# A nanobody against a DUF2218 domain-containing protein

The target was a DUF2218 domain-containing protein from a Solirubrobacterales bacterium.

Target sequence: MTQITSRAEVTTDKPVAYMRQLCKHFGHKVDASFGDDTGYMQFDFGRCDLHANNGTLTLDVSAADAESHVRMERVIGSHLERFGRRDELSVAWQG

Starting nanobody, numbered sequentially along the chain: QVQLVETGGGLVQPGGSLRLSCAASGFDIEFSDMGWARQVPGKGLEWVSYIDDIGDISYQDSVKGRFTISRDNAKSTVYLQMNSLKPEDTAVYYCATRRFDFETERYILSWGQGTQVTVSS

Here is the predicted structure of the unmutated complex.
């Protein structure tokens, strides 16, 4: 089954903290977990894998169809931008 | 300050309709779980419907097909359209939110003051 994927690389001084906040937030609703520098969130309509590196939070989303893929990008991107409004975070998807 | 203000309650005959509105302030409803609960006379609070921040909607079985929850993020307002009302729908209806607090990383539950719905001949 071919997955539709995209990636966003978000520059931030706090990539681990934002990863933790996203995973904790969605972990009350979906299967989500995180470690020291990686995490995931598994939705019914797609998946997001997270990588926190030296000044960057990388978001890899995947879904089985175009509608679900757009939904993944919208949900993850808007929540991270909201969580990081004070830091003026911006999420741009490439894929 | 988080505030939830319900309007639209009233007296209606069985089979009638009402639309409840919940005006929210002090937070972004787009990133919160929003819902309605009701206090039926002689019973505790029971959940009626919610809409969450990933777009999923849930209804109590007894109102499915009759009630519709929706929200307008631009107006910061949540609605409950109640059709085919029955005497057992008589209750005080409360708007509620469960929102994620970024600083404490915990969910916070807040309630409105309620609006009375009475379904009677």
């Amino acid at each position: 089954m071919t997955q539709i994927t995209s990636r966003a690389e978000v520059t931030t001084d706090k990539p681990v903290a934002y990863m933790r906040q996203l995973c904790k937030h969605f972990g009350h609703k979906v299967d989500a977990s995180f470690g020291d520098d990686t995490g995931y969130m598994q939705f019914d309509f797609g998946r997001c894998d997270l990588h926190a590196n030296n000044g960057t939070l990388t978001l890899d989303v995947s879904a089985a169809d175009a509608e679900s893929h757009v939904r993944m990008e919208r949900v993850i991107g808007s929540h991270l931008e909201r969580f990081g409004r004070r830091d003026e975070l911006s999420v741009a998807w490439q894929g | 300050q988080v505030q939830l203000v319900e309007t639209g309650g009233g007296l209606v005959q069985p089979g009638g309709s009402l639309r409840l509105s919940c005006a929210a302030s002090g937070f972004d409803i787009e990133f919160s779980d929003m819902g309605w609960a009701r206090q039926v006379p002689g019973k505790g609070l029971e959940w009626v419907s919610y809409i969450d921040d990933i777009g999923d909607i849930s209804y109590q079985d007894s109102v499915k097909g009759r009630f519709t929850i929706s929200r307008d993020n631009a107006k910061s307002t949540v609605y409950l359209q109640m059709n085919s009302l029955k005497p057992e729908d008589t209750a005080v209806y409360y708007c509620a939110t469960r929102r994620f607090d970024f600083e404490t990383e915990r969910y916070i539950l807040s309630w409105g003051q309620g609006t009375q719905v009475t379904v009677s001949s």

Every structure and binding outcome described here was predicted by computation, and none was measured in an assay.

## The CDR3 and CDR1 contacts

The first mutant changed the binder's phenylalanine 102 to isoleucine, replacing a CDR3 ring that lay against target Phe83. Once isoleucine was in the sequence, predicted affinity was lower. Ile102 touched target Gln21 instead, and other CDR3 contacts lapsed, including the salt bridge from binder Glu105 to target Arg20. The ring may have helped position the loop in this design, so the starting sequence remained the running best.

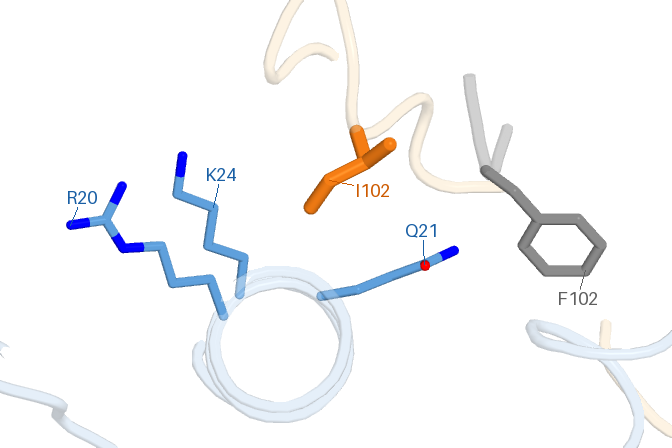
Phenylalanine 102 to isoleucine near target Arg20, Gln21 and Lys24, with the old binder overlaid on the new pose, the old side chain gray, the new one orange and target residues blue. Only one of the repeated predictions is pictured each time, with dashes for its possible hydrogen bonds; the discussion ignores those that don't recur across predictions.

The next mutant combined aspartate 28 to phenylalanine in CDR1 with phenylalanine 100 to tyrosine in CDR3. The aspartate had formed salt bridges with target Arg82 and Arg85, and the ring had rested on target Lys24 and His25. For binding, the pair was predicted to be detrimental, and it was dropped. Phe28 still touched target Arg82 but could not pair with its charge, while Tyr100 made no lasting contact. Either loss could have mattered.

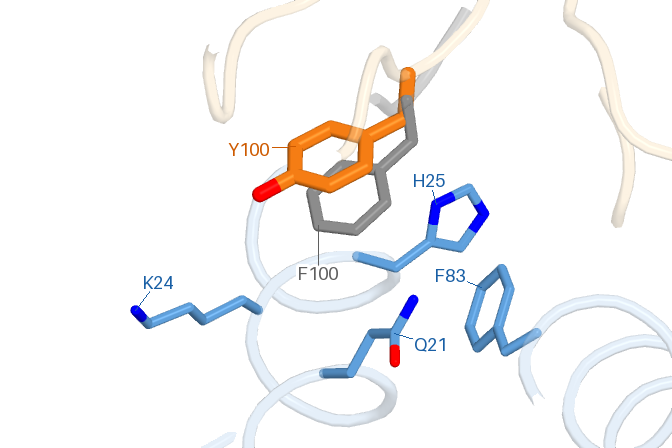
Phenylalanine 100 to tyrosine beside target Gln21, Lys24, His25 and Phe83.

## CDR2 and the binder's Phe31

In CDR2, aspartate 53 to glycine was paired with isoleucine 54 to phenylalanine. Asp53 had hydrogen-bonded to target His25 and His79 and formed a salt bridge with Lys29. Ile54 had nestled against target Phe26 and Phe43, its backbone bonded to Arg71. This mutant was predicted to bind far worse, and no reliable complex emerged. Removing a well-connected carboxylate and enlarging its neighbor were both plausible causes.

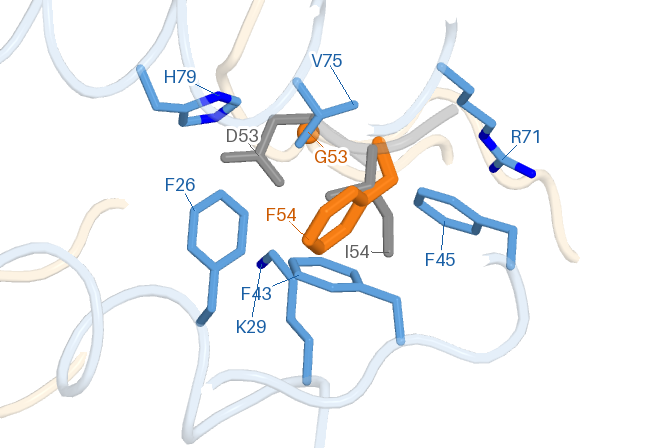
Aspartate 53 to glycine and isoleucine 54 to phenylalanine, overlaid on the earlier pose near target Phe26, Lys29, Phe43, Arg71 and His79.

Phenylalanine 31 to tyrosine added a hydroxyl to the CDR1 ring that sat against Ser78, His79 and Arg82 on a target helix. With tyrosine present, the binder's predicted hold loosened greatly. The mutant could not be placed with confidence, so no contacts explained the result, although a hydroxyl can be costly to bury.

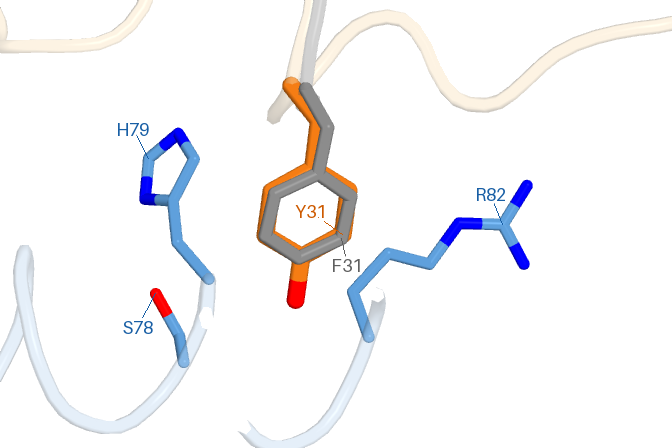
Phenylalanine 31 to tyrosine beside target Ser78, His79 and Arg82.

Phenylalanine 31 to leucine was then combined with aspartate 53 to asparagine. Both original residues had touched target His79, and the aspartate had also engaged target His25 and Lys29. The predicted consequence for complex formation was a large loss, again without a trustworthy pose. Asparagine kept aspartate's shape but not its charge, and leucine lacked a flat face, so the blame could not be assigned.

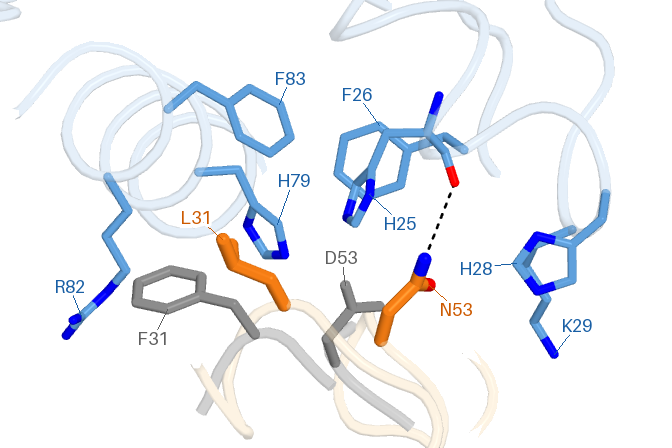
Phenylalanine 31 to leucine and aspartate 53 to asparagine among target His25, Lys29, His79 and Arg82.

Another mutant joined aspartate 56 to tyrosine in CDR2 with phenylalanine 100 to tyrosine. Asp56 had formed a salt bridge with target Arg71, and Phe100 had covered target Lys24 and His25. Once both tyrosines were in the sequence, predicted affinity was about the same. Tyr56 reached target Val30, Asp44 and Phe45 and bonded to the Asp44 backbone, while Tyr100 kept target His25. The new packing may have offset lost salt bridges, including those to target Arg20 and Arg82. The starting design stayed the running best.

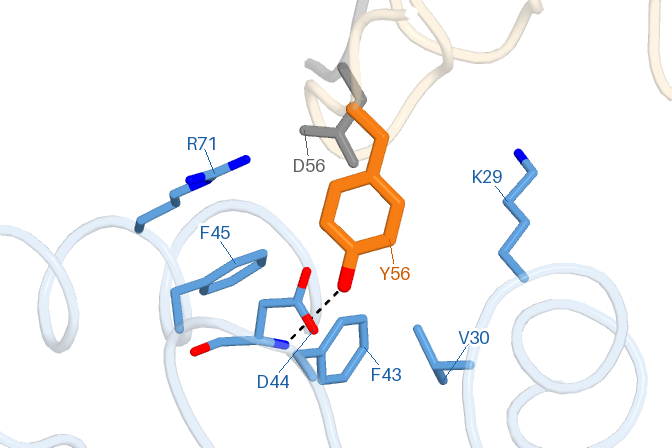
Aspartate 56 to tyrosine near target Val30, Asp44, Phe45 and Arg71.

## CDR3 beside the target's Lys29 loop

Arginine 98 to leucine was introduced along with phenylalanine 102 to isoleucine. In CDR3, Arg98 had stood close to the like charge of target Lys29, and Phe102 had touched target Phe83. For binding, the pair was predicted to be beneficial, and this mutant became the running best. Leu98 settled against target His28, and Ile102 kept the Phe83 contact. Because isoleucine alone had been unfavorable, the gain most likely came from leucine, which replaced electrostatic repulsion with packing.

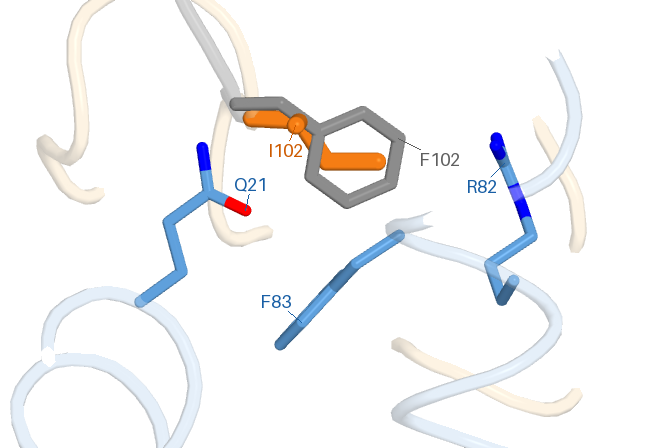
Phenylalanine 102 to isoleucine near target Gln21, Arg82 and Phe83.

## CDR1 and the helix bearing target His79

On this new background, phenylalanine 31 to leucine was tested alone, removing the ring from target Ser78, His79 and Arg82. The interface was predicted to bind worse, and the substitution was not kept. Leu31 held target His79 and Arg82 but traded Ser78 for Phe83, and binder Phe100 lost target Lys24 and Phe83. A branched side chain apparently filled this site less well than a flat ring.

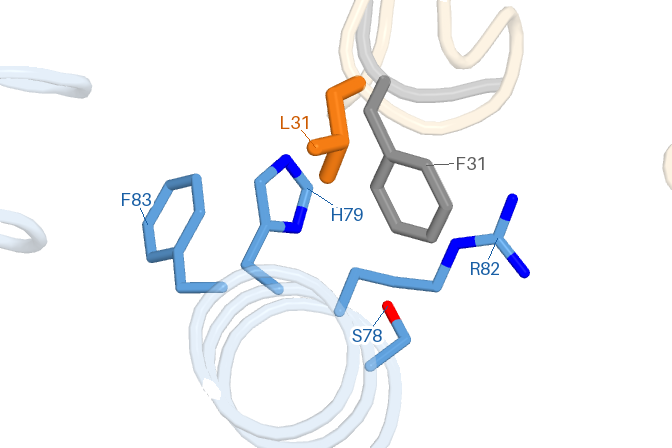
Phenylalanine 31 to leucine beside target Ser78, His79, Arg82 and Phe83.

Aspartate 28 to tyrosine was next paired with phenylalanine 31 to glutamine. In the running best, Asp28 only grazed target Arg82, while Phe31 retained its usual helical contacts. With both substitutions present, the predicted hold loosened sharply, and no dependable pose was found. A flexible, polar glutamine was probably a poor substitute for the ring, though its effect was not isolated.

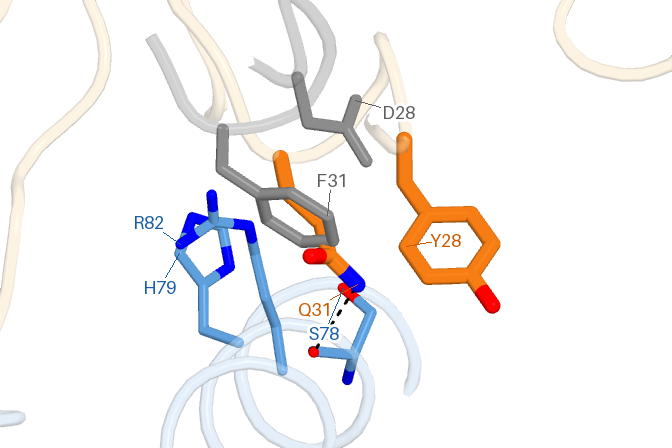
Aspartate 28 to tyrosine and phenylalanine 31 to glutamine near target Ser78, His79 and Arg82.

Phenylalanine 31 to tryptophan presented a larger ring to the same target residues, Ser78, His79 and Arg82. The predicted consequence for complex formation was a severe loss. No convincing complex remained to inspect, but the result suggested that aromatic character was not enough and that size also mattered.

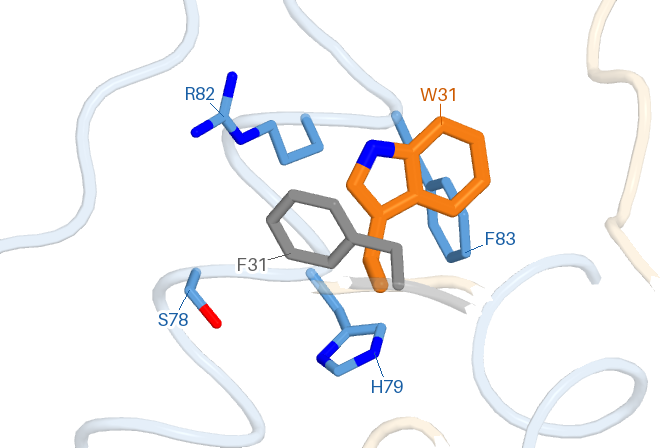
Phenylalanine 31 to tryptophan beside target Ser78, His79, Arg82 and Phe83.

## Polar contacts around target Lys24 and His25

Aspartate 53 to asparagine returned, now with glutamate 105 to serine in CDR3. Asp53 had linked target His25, Lys29 and His79, while Glu105 had touched target Gln21 and formed salt bridges with Arg20 and Lys24. Once both acids were gone, predicted affinity was far lower and the binding mode was uncertain. Stripping negative charge from opposite a basic surface was the likely cause, though neither position could be singled out.

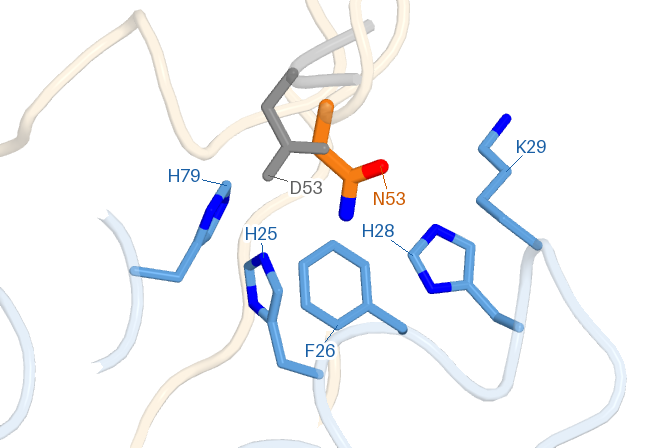
Aspartate 53 to asparagine among target His25, Phe26, His28, Lys29 and His79.

Tyrosine 107 to asparagine shortened a CDR3 residue that had leaned on target His25 and His28 and hydrogen-bonded to the His25 side chain and backbone. For binding, this substitution was predicted to be beneficial, and it joined Leu98 and Ile102 in the running best. Asn107 bonded to target His28 and the backbone of target Lys24, and binder Asp33 gained a hydrogen bond to target His28. The compact amide seemed to suit this junction of helix and loop better than a bulky ring.

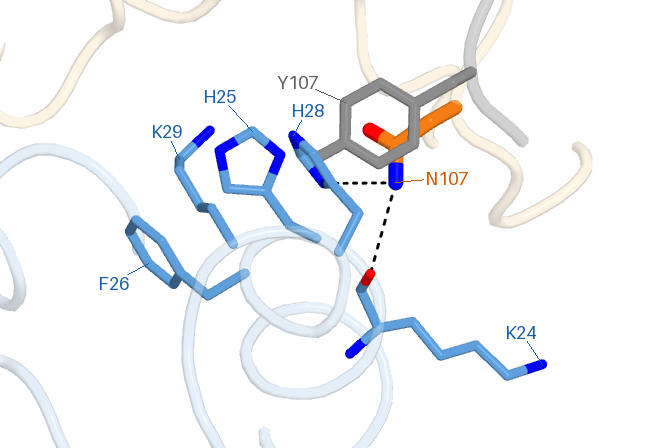
Tyrosine 107 to asparagine near target Lys24, His25, His28 and Lys29.

## The acidic and aromatic contacts across the CDRs

The following mutant combined aspartate 28 to tyrosine with phenylalanine 31 to tyrosine. In the running best, Asp28 again formed salt bridges with target Arg82 and Arg85, and Phe31 lay along target Ser78, His79 and Arg82. This mutant was predicted to bind worse and was set aside. Tyr31 preserved the ring's contacts, so tyrosine could be accommodated in this background. Tyr28 touched target Arg82 and hydrogen-bonded to Arg85, perhaps a weak replacement for charge pairing, but the substitutions' effects were not separable.

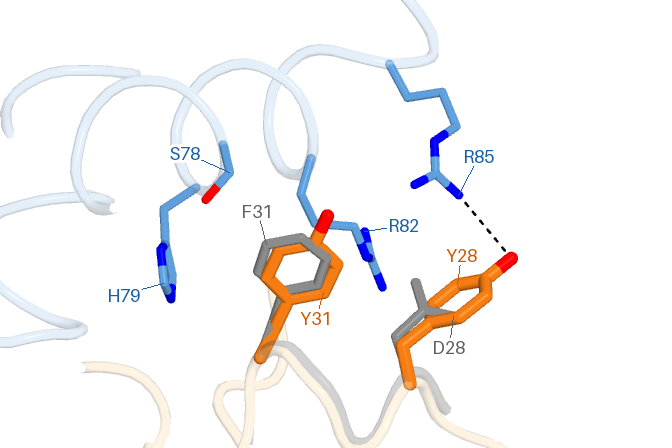
Aspartate 28 to tyrosine and phenylalanine 31 to tyrosine beside target Ser78, His79, Arg82 and Arg85.

Aspartate 52 to asparagine in CDR2 came with phenylalanine 100 to leucine. Asp52 had only brushed target Lys29, whereas Phe100 now spanned target Gln21, Lys24, His25 and Phe83. With both substitutions present, the predicted hold loosened greatly. Asn52 rested against target Lys29 without a complementary charge, and Leu100 retained only target His25. Binder Asp28 also lost its salt bridge to target Arg85. Both the reduced packing and the missing charge may have contributed.

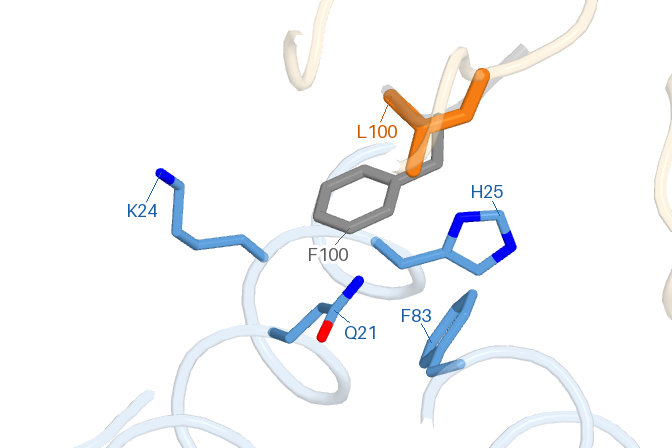
Phenylalanine 100 to leucine beside target Gln21, Lys24, His25 and Phe83.

Aspartate 52 to glutamate was combined with isoleucine 102 to phenylalanine, restoring the original ring. Asp52 had made marginal contact with target Lys29, and Ile102 had touched target Phe83. The predicted consequence for complex formation was a gain, making this the running best. Glu52 formed a salt bridge with target Lys29, presumably through its extra reach, and Phe102 stayed against target Phe83. Binder Asn107 gained a hydrogen bond to target His25, although binder Ile54 left target Phe43 and Phe45. Neither substitution could take sole credit.

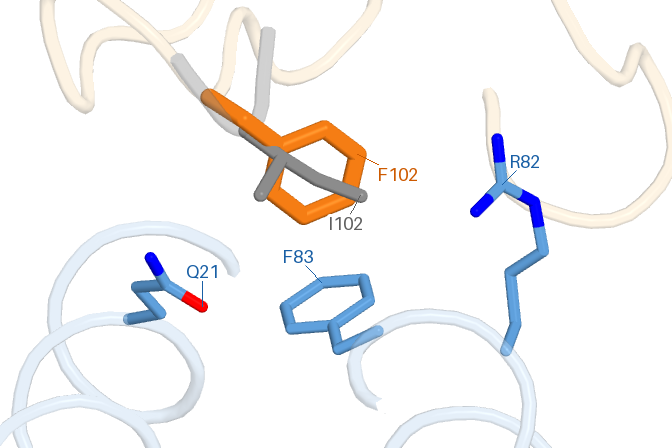
Isoleucine 102 to phenylalanine near target Gln21, Arg82 and Phe83.

Glutamate 105 to aspartate shortened the acid that paired with target Arg20 and Lys24 and hydrogen-bonded to Gln21. Once aspartate was in the sequence, predicted affinity was far lower, and the substitution was rejected. Asp105 reached only target Lys24. Elsewhere, binder Leu98 left target His28, and binder Asp28 lost its salt bridge to target Arg85. Since the charge was unchanged, side-chain length appeared to be decisive.

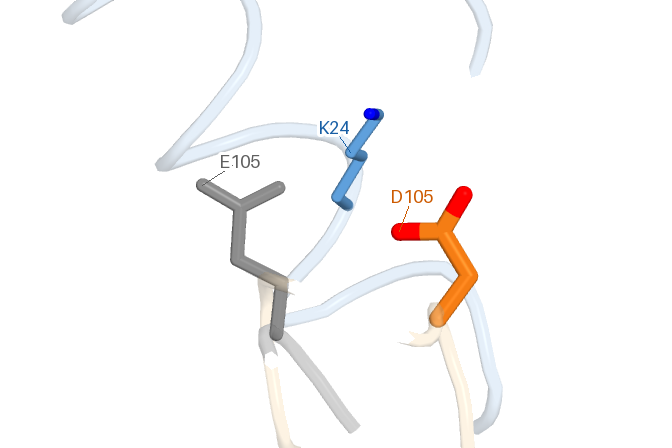
Glutamate 105 to aspartate beside target Lys24, with the old binder overlaid on the new pose.

## What the target wanted from a binder

The best design overall carried aspartate 52 to glutamate, arginine 98 to leucine and tyrosine 107 to asparagine. It was predicted to bind far better than the start, through a confidently modelled interface.

Final sequence: QVQLVETGGGLVQPGGSLRLSCAASGFDIEFSDMGWARQVPGKGLEWVSYIEDIGDISYQDSVKGRFTISRDNAKSTVYLQMNSLKPEDTAVYYCATLRFDFETERNILSWGQGTQVTVSS

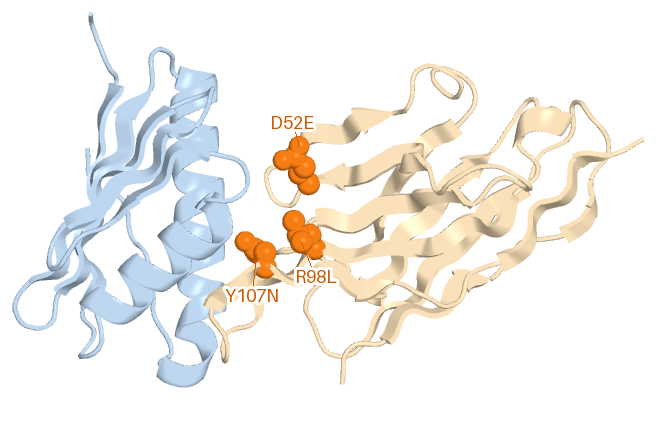
The whole final complex, with the target pale blue, the binder pale orange and side chains that differ from the start as orange spheres.

The predictions favored acids that could reach the target's basic residues. Binder Asp28 faced target Arg82 and Arg85, and binder Glu105 needed its full length to span target Arg20 and Lys24. Binder Asp33, Glu52 and Asp53 surrounded target Lys29, with Asp53 also bonding to target His25 and His79, although Asp53 was never changed alone. Binder Asp56, opposite target Arg71, appeared more replaceable.

For packing, the predictions favored phenylalanine at binder position 31, against target Ser78, His79 and Arg82, where no smaller, larger or more polar replacement helped. The best design also kept Phe100 across target Gln21, Lys24, His25 and Phe83, Phe102 against target Phe83, and Ile54 against target Phe26 and Val75. Near target His28, the preferred side chains were a neutral leucine at binder position 98 and a small, hydrogen-bonding asparagine at 107.

The features to avoid, by these predictions, were positive charge beside target Lys29, neutralized or shortened acids at the main salt bridges, and any departure from phenylalanine at binder position 31.